How does a small helical protein hold a surface that is greasy in the middle and positively charged at its edges? That is the problem posed by this bacterial HNH domain-containing protein, a member of a family that includes many nucleases. Every structure and every change in binding described here comes from a structure prediction model, not from a laboratory measurement.

Target sequence: MPIKPEYRFFYPIDWPQLSEQIRFVRAKGACEQCGRPHGRIVLHLGDGRWWDAGAGQWRDGRGRGLRVQPSAVEIAAVIRTTKVFLATAHRNHDTSVNGDANLAAWCQRCHILHDGPEHRRRRHESRRRRRAIGDLFQGPYAPSG

At the site, the target's Leu43, Trp51, Trp58 and Ile75 offer nonpolar surface, while its Arg40, Arg80 and Lys83 bring positive charge. A binder must satisfy both.

Starting binder, the first parent sequence: MSKAIRKILKKILKKFLAAADGSPEDQAEFIEDFEAMLKQMEASGGASDDDIEALKSFLDLLRSLLRQAEEDLEALRRARHQ

The predicted pose of the binder on its target:
């Protein structure tokens, strides 16, 4: 069965076992997009930047080290914490395609960002309906704006 | 609990920034006091493991901020002395 890696997993492995293999064997417990470690508490700024305590440096939402560190003032304004959990996602959004190349181990943020265009399309449709009602309140000087 | 820890982190960082008007030694002393408090919290068992992990990660962040402040001050002193 060495023809294609994705077909190797399709037949012999339940989804729970496949997901665990992707998250903890292939990905070694780190988000494959940003590097956030499963099961750990990370400090972050809400925009994808996070403190990699193990490396002693800030990283962006793609796991790259920052050239310019966030200032202490900026950190004080927005610092947040989250506990990181990896989930296995389908890159093409097709749950019937379960080969290794189509699977990714992603933290909550990266999973949400990947699902966001699809989820945003559904929400955008609902918001477009609500926005049509409330357009008078969306100017740059609206109550919060 | 994580909402409470967020507020605590913001307070601690604001106090750390206020110490920056003094000296790097004042900020270093603040960090040592924070580390001692964190060890006491951990030994007492009153804080969750997640909160302790967040605070330990934050301690490392404060040390990084202090190193940056020390480097910036040294660069400024060198620029003034030519």
């Amino acid at each position: 069965m060495p023809i294609k890696p994705e077909y190797r997993f399709f037949y012999p492995i339940d989804w729970p076992q496949l997901s665990e293999q992707i998250r903890f064997v292939r990905a070694k417990g780190a988000c494959e997009q940003c590097g956030r470690p499963h099961g750990r508490i990370v400090l972050h700024l809400g925009d994808g930047r996070w403190w990699d305590a193990g490396a002693g440096q800030w990283r962006d939402g793609r796991g790259r080290g920052l050239r310019v560190q966030p200032s202490a003032v900026e950190i004080a304004a927005v610092i947040r914490t989250t506990k990181v959990f990896l989930a296995t996602a389908h890159r093409n959004h097709d749950t019937s395609v379960n080969g290794d190349a189509n699977l990714a181990a992603w933290c909550q943020r990266c999973h949400i960002l990947h699902d966001g265009p699809e989820h945003r399309r559904r929400r955008h449709e609902s918001r477009r309906r609500r926005r049509a009602i409330g357009d008078l309140f969306q100017g740059p000087y609206a109550p919060s704006g | 609990m994580s909402k409470a820890i967020r507020k605590i982190l913001k307070k601690i960082l604001k106090k750390f920034l206020a110490a920056a008007d003094g000296s790097p030694e004042d900020q270093a002393e603040f960090i040592e006091d924070f580390e001692a408090m964190l060890k006491q919290m951990e030994a007492s068992g009153g804080a969750s493991d997640d909160d302790i992990e967040a605070l330990k990660s934050f301690l490392d962040l404060l040390r990084s901020l202090l190193r940056q402040a020390e480097e910036d001050l040294e660069a400024l002193r060198r620029a003034r002395h030519q």

Two of its helices, the first and the third, face the target in the model. Helix 1 runs along target residues 72 to 80. Helix 3 covers the strands around Ile41 and Leu43, and the two tryptophans.

## Lys10 and Leu61

What happens when the first candidate combines lysine 10 to isoleucine in helix 1 with leucine 61 to phenylalanine in helix 3?

Predicted binding is greatly reduced, and the parent sequence stays. In the parent, Lys10 hydrogen-bonds to the backbone of the target's Ala77, and Leu61 sits against Leu43, Trp51, Trp58 and Ile75. The candidate has no reliably modelled pose, so its new contacts cannot be read. Isoleucine's side chain cannot make a hydrogen bond, which may contribute, but the pair does not show which mutation matters.

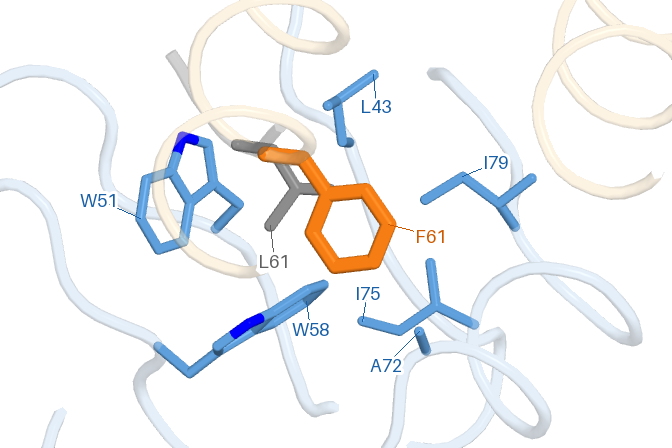
Leucine 61 to phenylalanine, laid onto the earlier design's pose, with the old side chain gray, the new one orange and target residues including Leu43, Trp51, Trp58 and Ile75 blue. The close-ups each come from a single predicted structure, whose polar contacts are dashed; the text goes by what most predictions agree on, which may be fewer bonds.

## Ala54 and Ser64

Can helix 3 take a larger side chain at one position and a different polar one at another, through alanine 54 to tyrosine and serine 64 to asparagine?

Computed binding goes down sharply, so neither mutation is kept. Ala54 only grazes the target's Ile41, Leu43 and Thr81, while Ser64 rests on Trp51. Again the model settles on no dependable pose. Tyrosine is far bulkier than alanine, and a lack of room is a plausible cause, though serine 64 changes too.

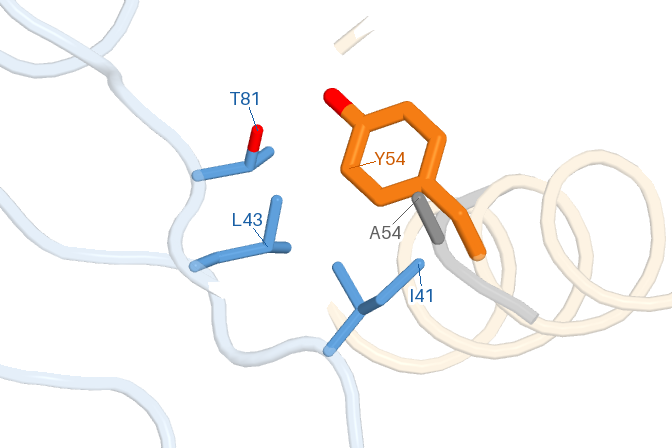
Alanine 54 to tyrosine, with the target's Ile41, Leu43 and Thr81.

## Asp60 and Leu65

Does more aromatic surface on helix 3 help, with aspartate 60 to tyrosine and leucine 65 to tryptophan?

The candidate underperforms the parent sequence in silico, and the parent is retained. Residue 60 has only a marginal contact with the target's Trp51 and Ala53, before and after. Trp65 keeps Leu65's contact with Ala72, and adds Ile75 and a hydrogen bond to Gln69. Elsewhere, Leu17 loses Val73, and Leu61 loses Leu43 and Ile75. The large tryptophan may disturb its neighbors, so that local gains cost contacts nearby.

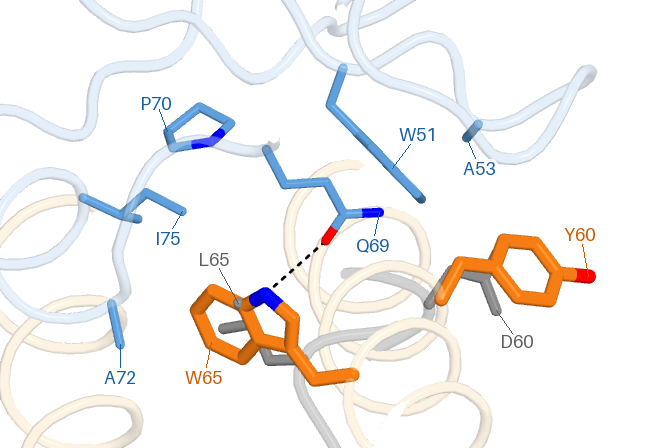
Leucine 65 to tryptophan and aspartate 60 to tyrosine, with target residues including Trp51, Ala53, Gln69, Ala72 and Ile75.

## Glu53 and Leu65

What if the acid on helix 3 is shortened, glutamate 53 to aspartate, while leucine 65 becomes phenylalanine?

Predicted binding is reduced, and both mutations are dropped. Glu53 forms a salt bridge with the target's Arg40, hydrogen-bonds to the backbone of Ile41 and lies against both residues. Asp53 preserves the salt bridge and the hydrogen bond but no longer packs against Arg40, as might be expected of a shorter side chain. Phe65 holds Ala72 and gains Ile75. Several contacts shift elsewhere, some gained and some lost, and they do not clearly explain the result.

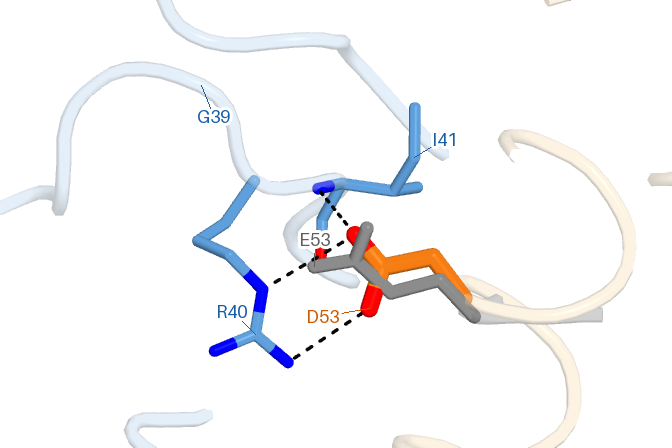
Glutamate 53 to aspartate, with the target's Gly39, Arg40 and Ile41.

## Phe58 and Leu65

Could phenylalanine 58 to isoleucine, paired with leucine 65 to arginine, suit the middle of helix 3 better?

No: computed binding falls a long way, and the parent sequence remains. Ile58 still meets the target's Leu43, as Phe58 does. Arg65 still touches Ala72 and now hydrogen-bonds to the backbone of Pro70. On helix 1, however, Arg6 loses its contact with Arg80, and Lys10 loses its hydrogen bond to Ala77. Placing a charge where leucine met a nonpolar alanine may be unfavorable, but the pair leaves this unproven.

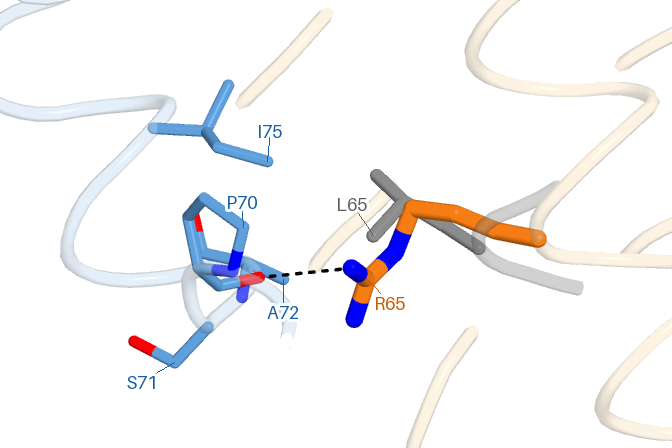
Leucine 65 to arginine, with the target's Pro70, Ser71, Ala72 and Ile75.

## Arg6 and Leu76

Near the start of helix 1, Arg6 sits close to the target's Arg80, positive beside positive. What does arginine 6 to asparagine do, joined by leucine 76 to arginine near the end of helix 3?

Predicted binding is improved, and both mutations carry forward into a new parent sequence. Asn6 still rests on Arg80 and adds hydrogen bonds to Thr81, to both its side chain and its backbone. Residue 76 has no steady target contact before or after. Removing a like charge could help, but the pair does not prove it, and Leu61 loses Ile75 along the way.

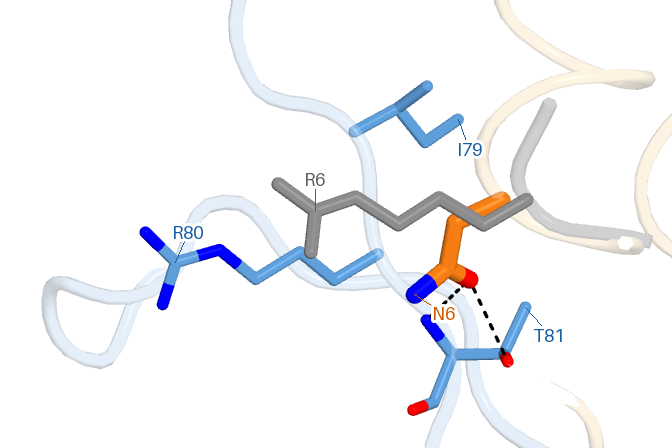
Arginine 6 to asparagine, with the target's Ile79, Arg80 and Thr81.

## Leu9 and Ser57

How does the new parent respond to leucine 9 to isoleucine in helix 1 and serine 57 to valine in helix 3?

It is outperformed in silico by this candidate, which becomes the parent sequence with both mutations aboard. Leu9 had only fleeting contact with Leu43, Ile79 and Thr81, whereas Ile9 sits firmly on Ile79. Residue 57 meets Leu43 either way, and valine offers that leucine a nonpolar partner in place of a polar serine, a likely but unisolated benefit. Phe58 gives up Ile79, and Leu65 gives up Ala72.

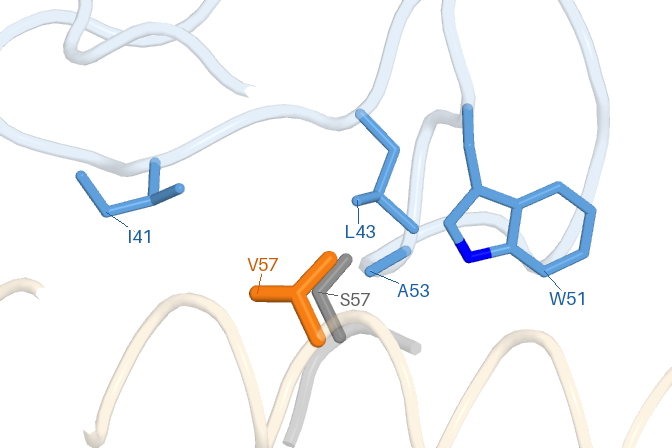
Serine 57 to valine, with the target's Ile41, Leu43, Trp51 and Ala53.

## Glu53 and Ala54

Can an aromatic ring and a positive charge replace the acid and its small neighbor, through glutamate 53 to tyrosine and alanine 54 to lysine?

Predicted binding drops heavily, and the parent sequence stands. Tyr53 keeps only the contact with the target's Ile41, losing the salt bridge to Arg40 and the hydrogen bond to Ile41's backbone. Lys54 gains contact with Ile41 and Thr81, yet Met1 loses Ile41, Ile9 loses Ile79 and Asp50 loses Lys83. Tyrosine has no negative charge to offer Arg40, which is a probable part of the cost.

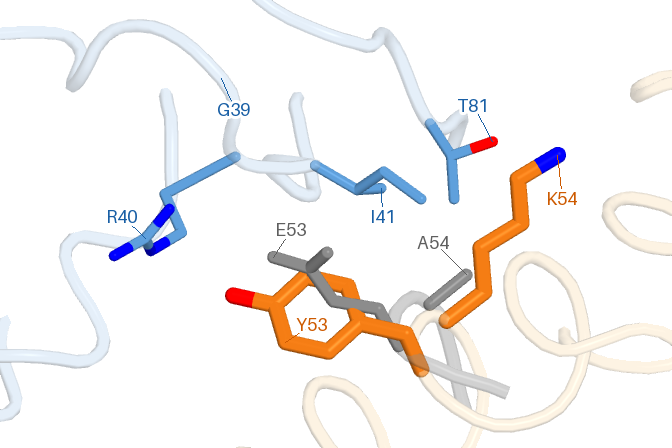
Glutamate 53 to tyrosine and alanine 54 to lysine, with the target's Gly39, Arg40, Ile41 and Thr81.

## Ile9 and Asp50

What follows from isoleucine 9 to valine alongside aspartate 50 to lysine, a reversal of charge on helix 3?

Computed binding goes down by a large margin, so the parent sequence is unchanged. Val9 retains the contact with the target's Ile79. Asp50, by contrast, had a salt bridge to Lys83 and contact with Ile41, and Lys50 merely brushes Ile41. Two positive charges repel, so residue 50 is the likelier source of the loss, although the mutations were not separated.

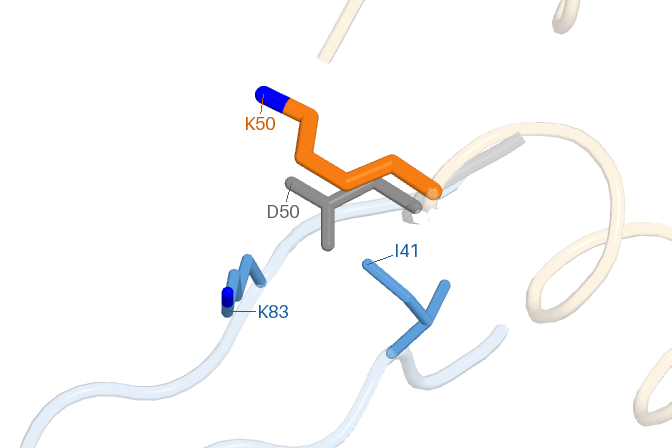
Aspartate 50 to lysine, with the target's Ile41 and Lys83.

## Asn6 and Lys10

Is helix 1 better served by asparagine 6 to arginine and lysine 10 to leucine?

This candidate underperforms the parent sequence in silico and is set aside. Asn6's contacts with the target's Arg80 and Thr81 give way to a single hydrogen bond from Arg6 to the backbone of Ile79. Leu10 swaps Val78 and Ile79 for Ala76, and Ile9 also loses Ile79. The lost contacts fit the result, but do not assign it to either mutation.

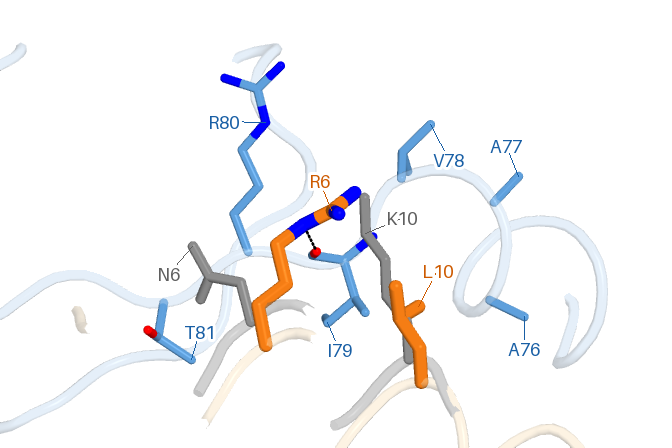
Asparagine 6 to arginine and lysine 10 to leucine, with target residues including Ala76, Val78, Ile79, Arg80 and Thr81.

## Glu53 and Val57

What if helix 3 turns more nonpolar, with glutamate 53 to valine and valine 57 to methionine?

Predicted binding is far lower, and neither mutation is adopted. Val53 has no steady contact with the target, so the salt bridge to Arg40 and the hydrogen bond to Ile41 both vanish. Met57 leaves Leu43 for Ile41 and Ala53. Small gains by Ala54 and Leu65 do not compensate. An uncharged valine cannot pair with arginine, which probably hurts, while methionine's share stays unknown.

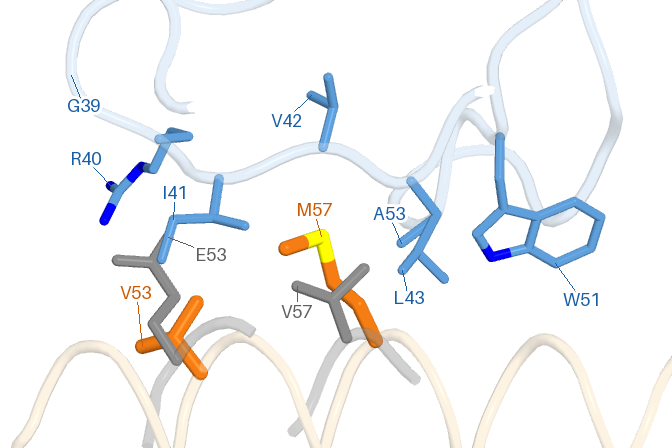
Valine 57 to methionine and glutamate 53 to valine, with target residues including Arg40, Ile41, Leu43 and Ala53.

## Lys10 and Leu13

Would an acid and a smaller nonpolar residue work on helix 1, as lysine 10 to glutamate and leucine 13 to valine?

Computed binding goes down, and the parent sequence holds. Glu10 loses Lys10's contacts with the target's Val78 and Ile79, and only skims Ala76. Val13 keeps both of Leu13's partners, Ile75 and Ala76. Leu17 and Leu65 even gain contacts, with Val73 and Ile75. The weakened contact at residue 10 is one possible reason, though valine's smaller size may count too.

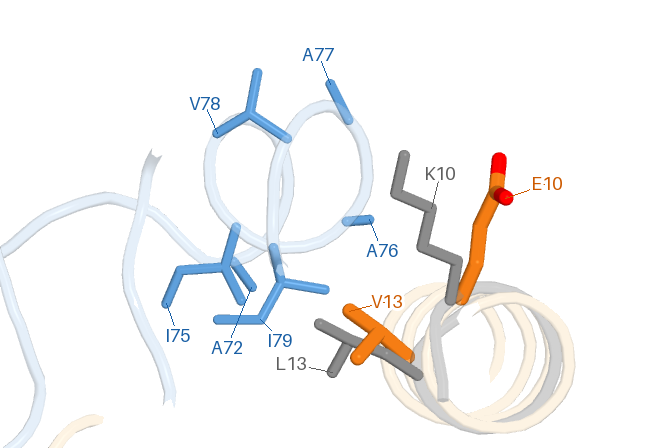
Leucine 13 to valine and lysine 10 to glutamate, with target residues including Ile75, Ala76, Val78 and Ile79.

## Phe58 and Leu61

Can the two nonpolar residues trade identities, phenylalanine 58 to leucine and leucine 61 to phenylalanine?

Predicted binding is essentially unchanged, so the parent sequence is kept. Leu58 loses steady contact with the target's Leu43, while Phe61 holds Leu43, Trp51 and Trp58 and adds Ile75. Nonpolar surface given up at one position may be repaid at the other. Leu13 and Ala54 also pick up contacts.

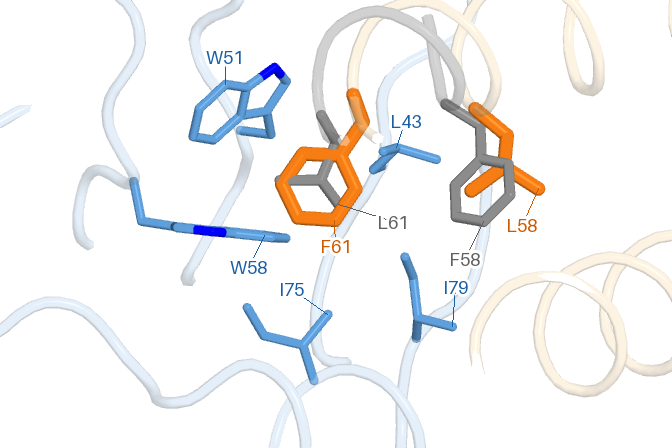
Leucine 61 to phenylalanine and phenylalanine 58 to leucine, with the target's Leu43, Trp51, Trp58, Ile75 and Ile79.

## Asn6 and Phe58

What does restoring the original residue on helix 1, asparagine 6 to arginine, do together with phenylalanine 58 to leucine?

Computed binding holds level, and neither mutation is carried forward. Arg6 is again close to the target's Arg80 and loses the hydrogen bonds to Thr81, while Leu58 keeps Leu43. Leu13, Leu17 and Leu65 gain contacts, and Lys10 loses Val78. The like charge therefore shows no clear penalty here, unless another change offsets it.

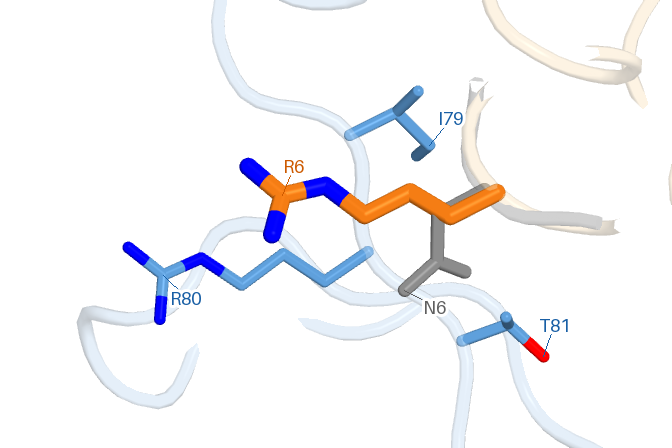
Asparagine 6 to arginine, with the target's Ile79, Arg80 and Thr81.

## Phe58 and Leu61 again

How does the same pair of positions handle phenylalanine 58 to aspartate and leucine 61 to isoleucine?

Predicted binding is strongly reduced, and the parent sequence survives. The binder takes up a different pose, in which neither residue has a steady target contact. Phe58 had met Leu43, and Leu61 had met Leu43, Trp51 and Trp58. A charged aspartate is a poor match for nonpolar leucine, a plausible cause that the joint test cannot confirm.

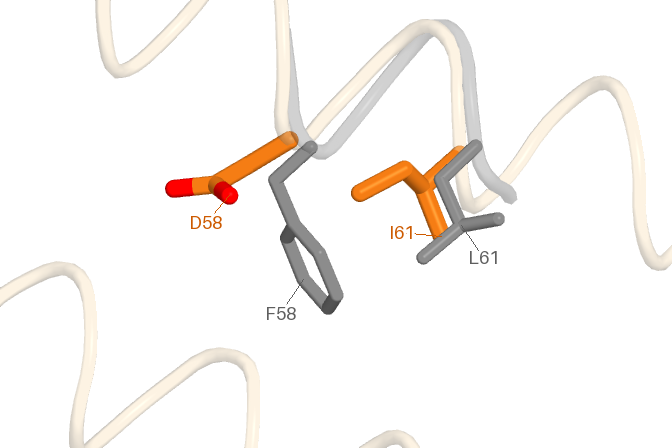
Leucine 61 to isoleucine and phenylalanine 58 to aspartate, with the old binder laid onto the new pose and no target residue close enough to be drawn.

## Glu53 and Leu61

Does helix 3 accept glutamate 53 to aspartate with leucine 61 to aspartate?

It does not appear to: computed binding collapses, and both mutations are rejected. The parent's Glu53 pairs with the target's Arg40, and its Leu61 lies against Leu43 and the two tryptophans. No trustworthy pose emerges for the candidate. A negative charge facing that nonpolar cluster is probably costly, though Asp53 may add to the loss.

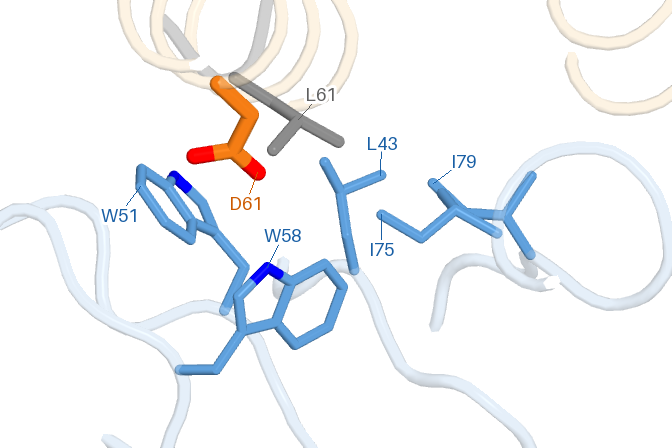
Leucine 61 to aspartate, laid onto the earlier design's pose, with target residues including Leu43, Trp51, Trp58 and Ile75.

## Glu53 and Ala54 again

Is tyrosine at 53 any better with a different neighbor, as glutamate 53 to tyrosine and alanine 54 to histidine?

Predicted binding is again much reduced, and the parent sequence stays. Tyr53 rests on the target's Arg40 but has neither the salt bridge nor the hydrogen bond to Ile41. His54 gains Ile41 and Thr81, while Met1 loses Ile41 and Asp50 loses both Ile41 and Lys83. As before, the missing negative charge is a likely factor.

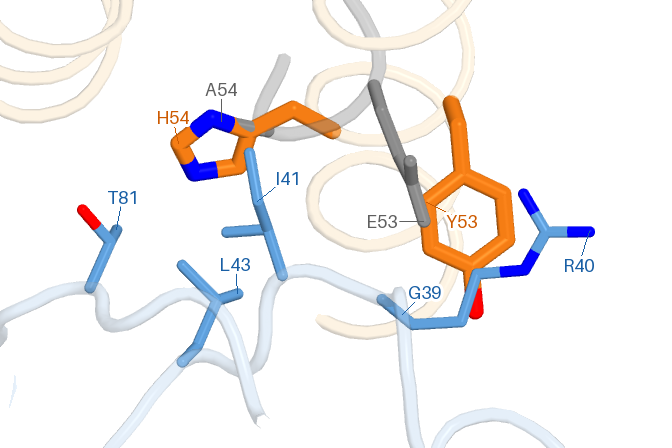
Glutamate 53 to tyrosine and alanine 54 to histidine, with the target's Gly39, Arg40, Ile41, Leu43 and Thr81.

## Which sequence comes out best?

The best candidate is the one that brought in Ile9 and Val57, on top of Asn6 and Arg76. It is predicted to bind far better than the starting design, with a confidently modelled interface.

Final binder: MSKAINKIIKKILKKFLAAADGSPEDQAEFIEDFEAMLKQMEASGGASDDDIEALKVFLDLLRSLLRQAEEDLEARRRARHQ

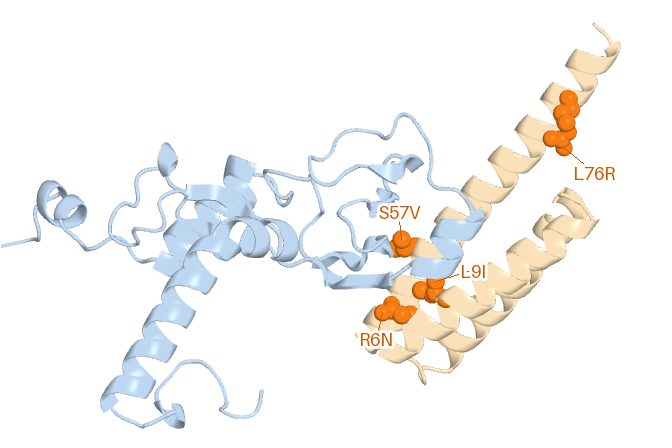
The whole final complex, with the target pale blue, the binder pale orange and the side chains that differ from the start as orange spheres.

## What does this target want from a binder?

The predictions favor acids on helix 3 facing the target's positive edge. Glu53 serves Arg40 and the backbone of Ile41, and Asp50 serves Lys83. Every replacement tried at either position came in a losing pair, including the conservative aspartate at 53.

They also favor a nonpolar center. Residue 61 should be large and nonpolar for Leu43, Trp51 and Trp58: leucine serves well, and phenylalanine held level in one pair but failed in another. At 58, phenylalanine or leucine appears acceptable. Valine suits 57, and Ala54 seems best left small, since tyrosine, lysine and histidine there all belonged to badly losing pairs.

On helix 1, the model supports isoleucine at 9 against Ile79, leucine at 13 and 17 along residues 72 to 76, and lysine at 10, where isoleucine, leucine and glutamate all came with losses. Asparagine at 6 makes good contacts, but arginine may do as well.

What should be avoided is charge in the nonpolar center, lost acids at its edge, and bulk at 54. Because mutations were always tested in pairs, these remain preferences to test singly, not settled rules.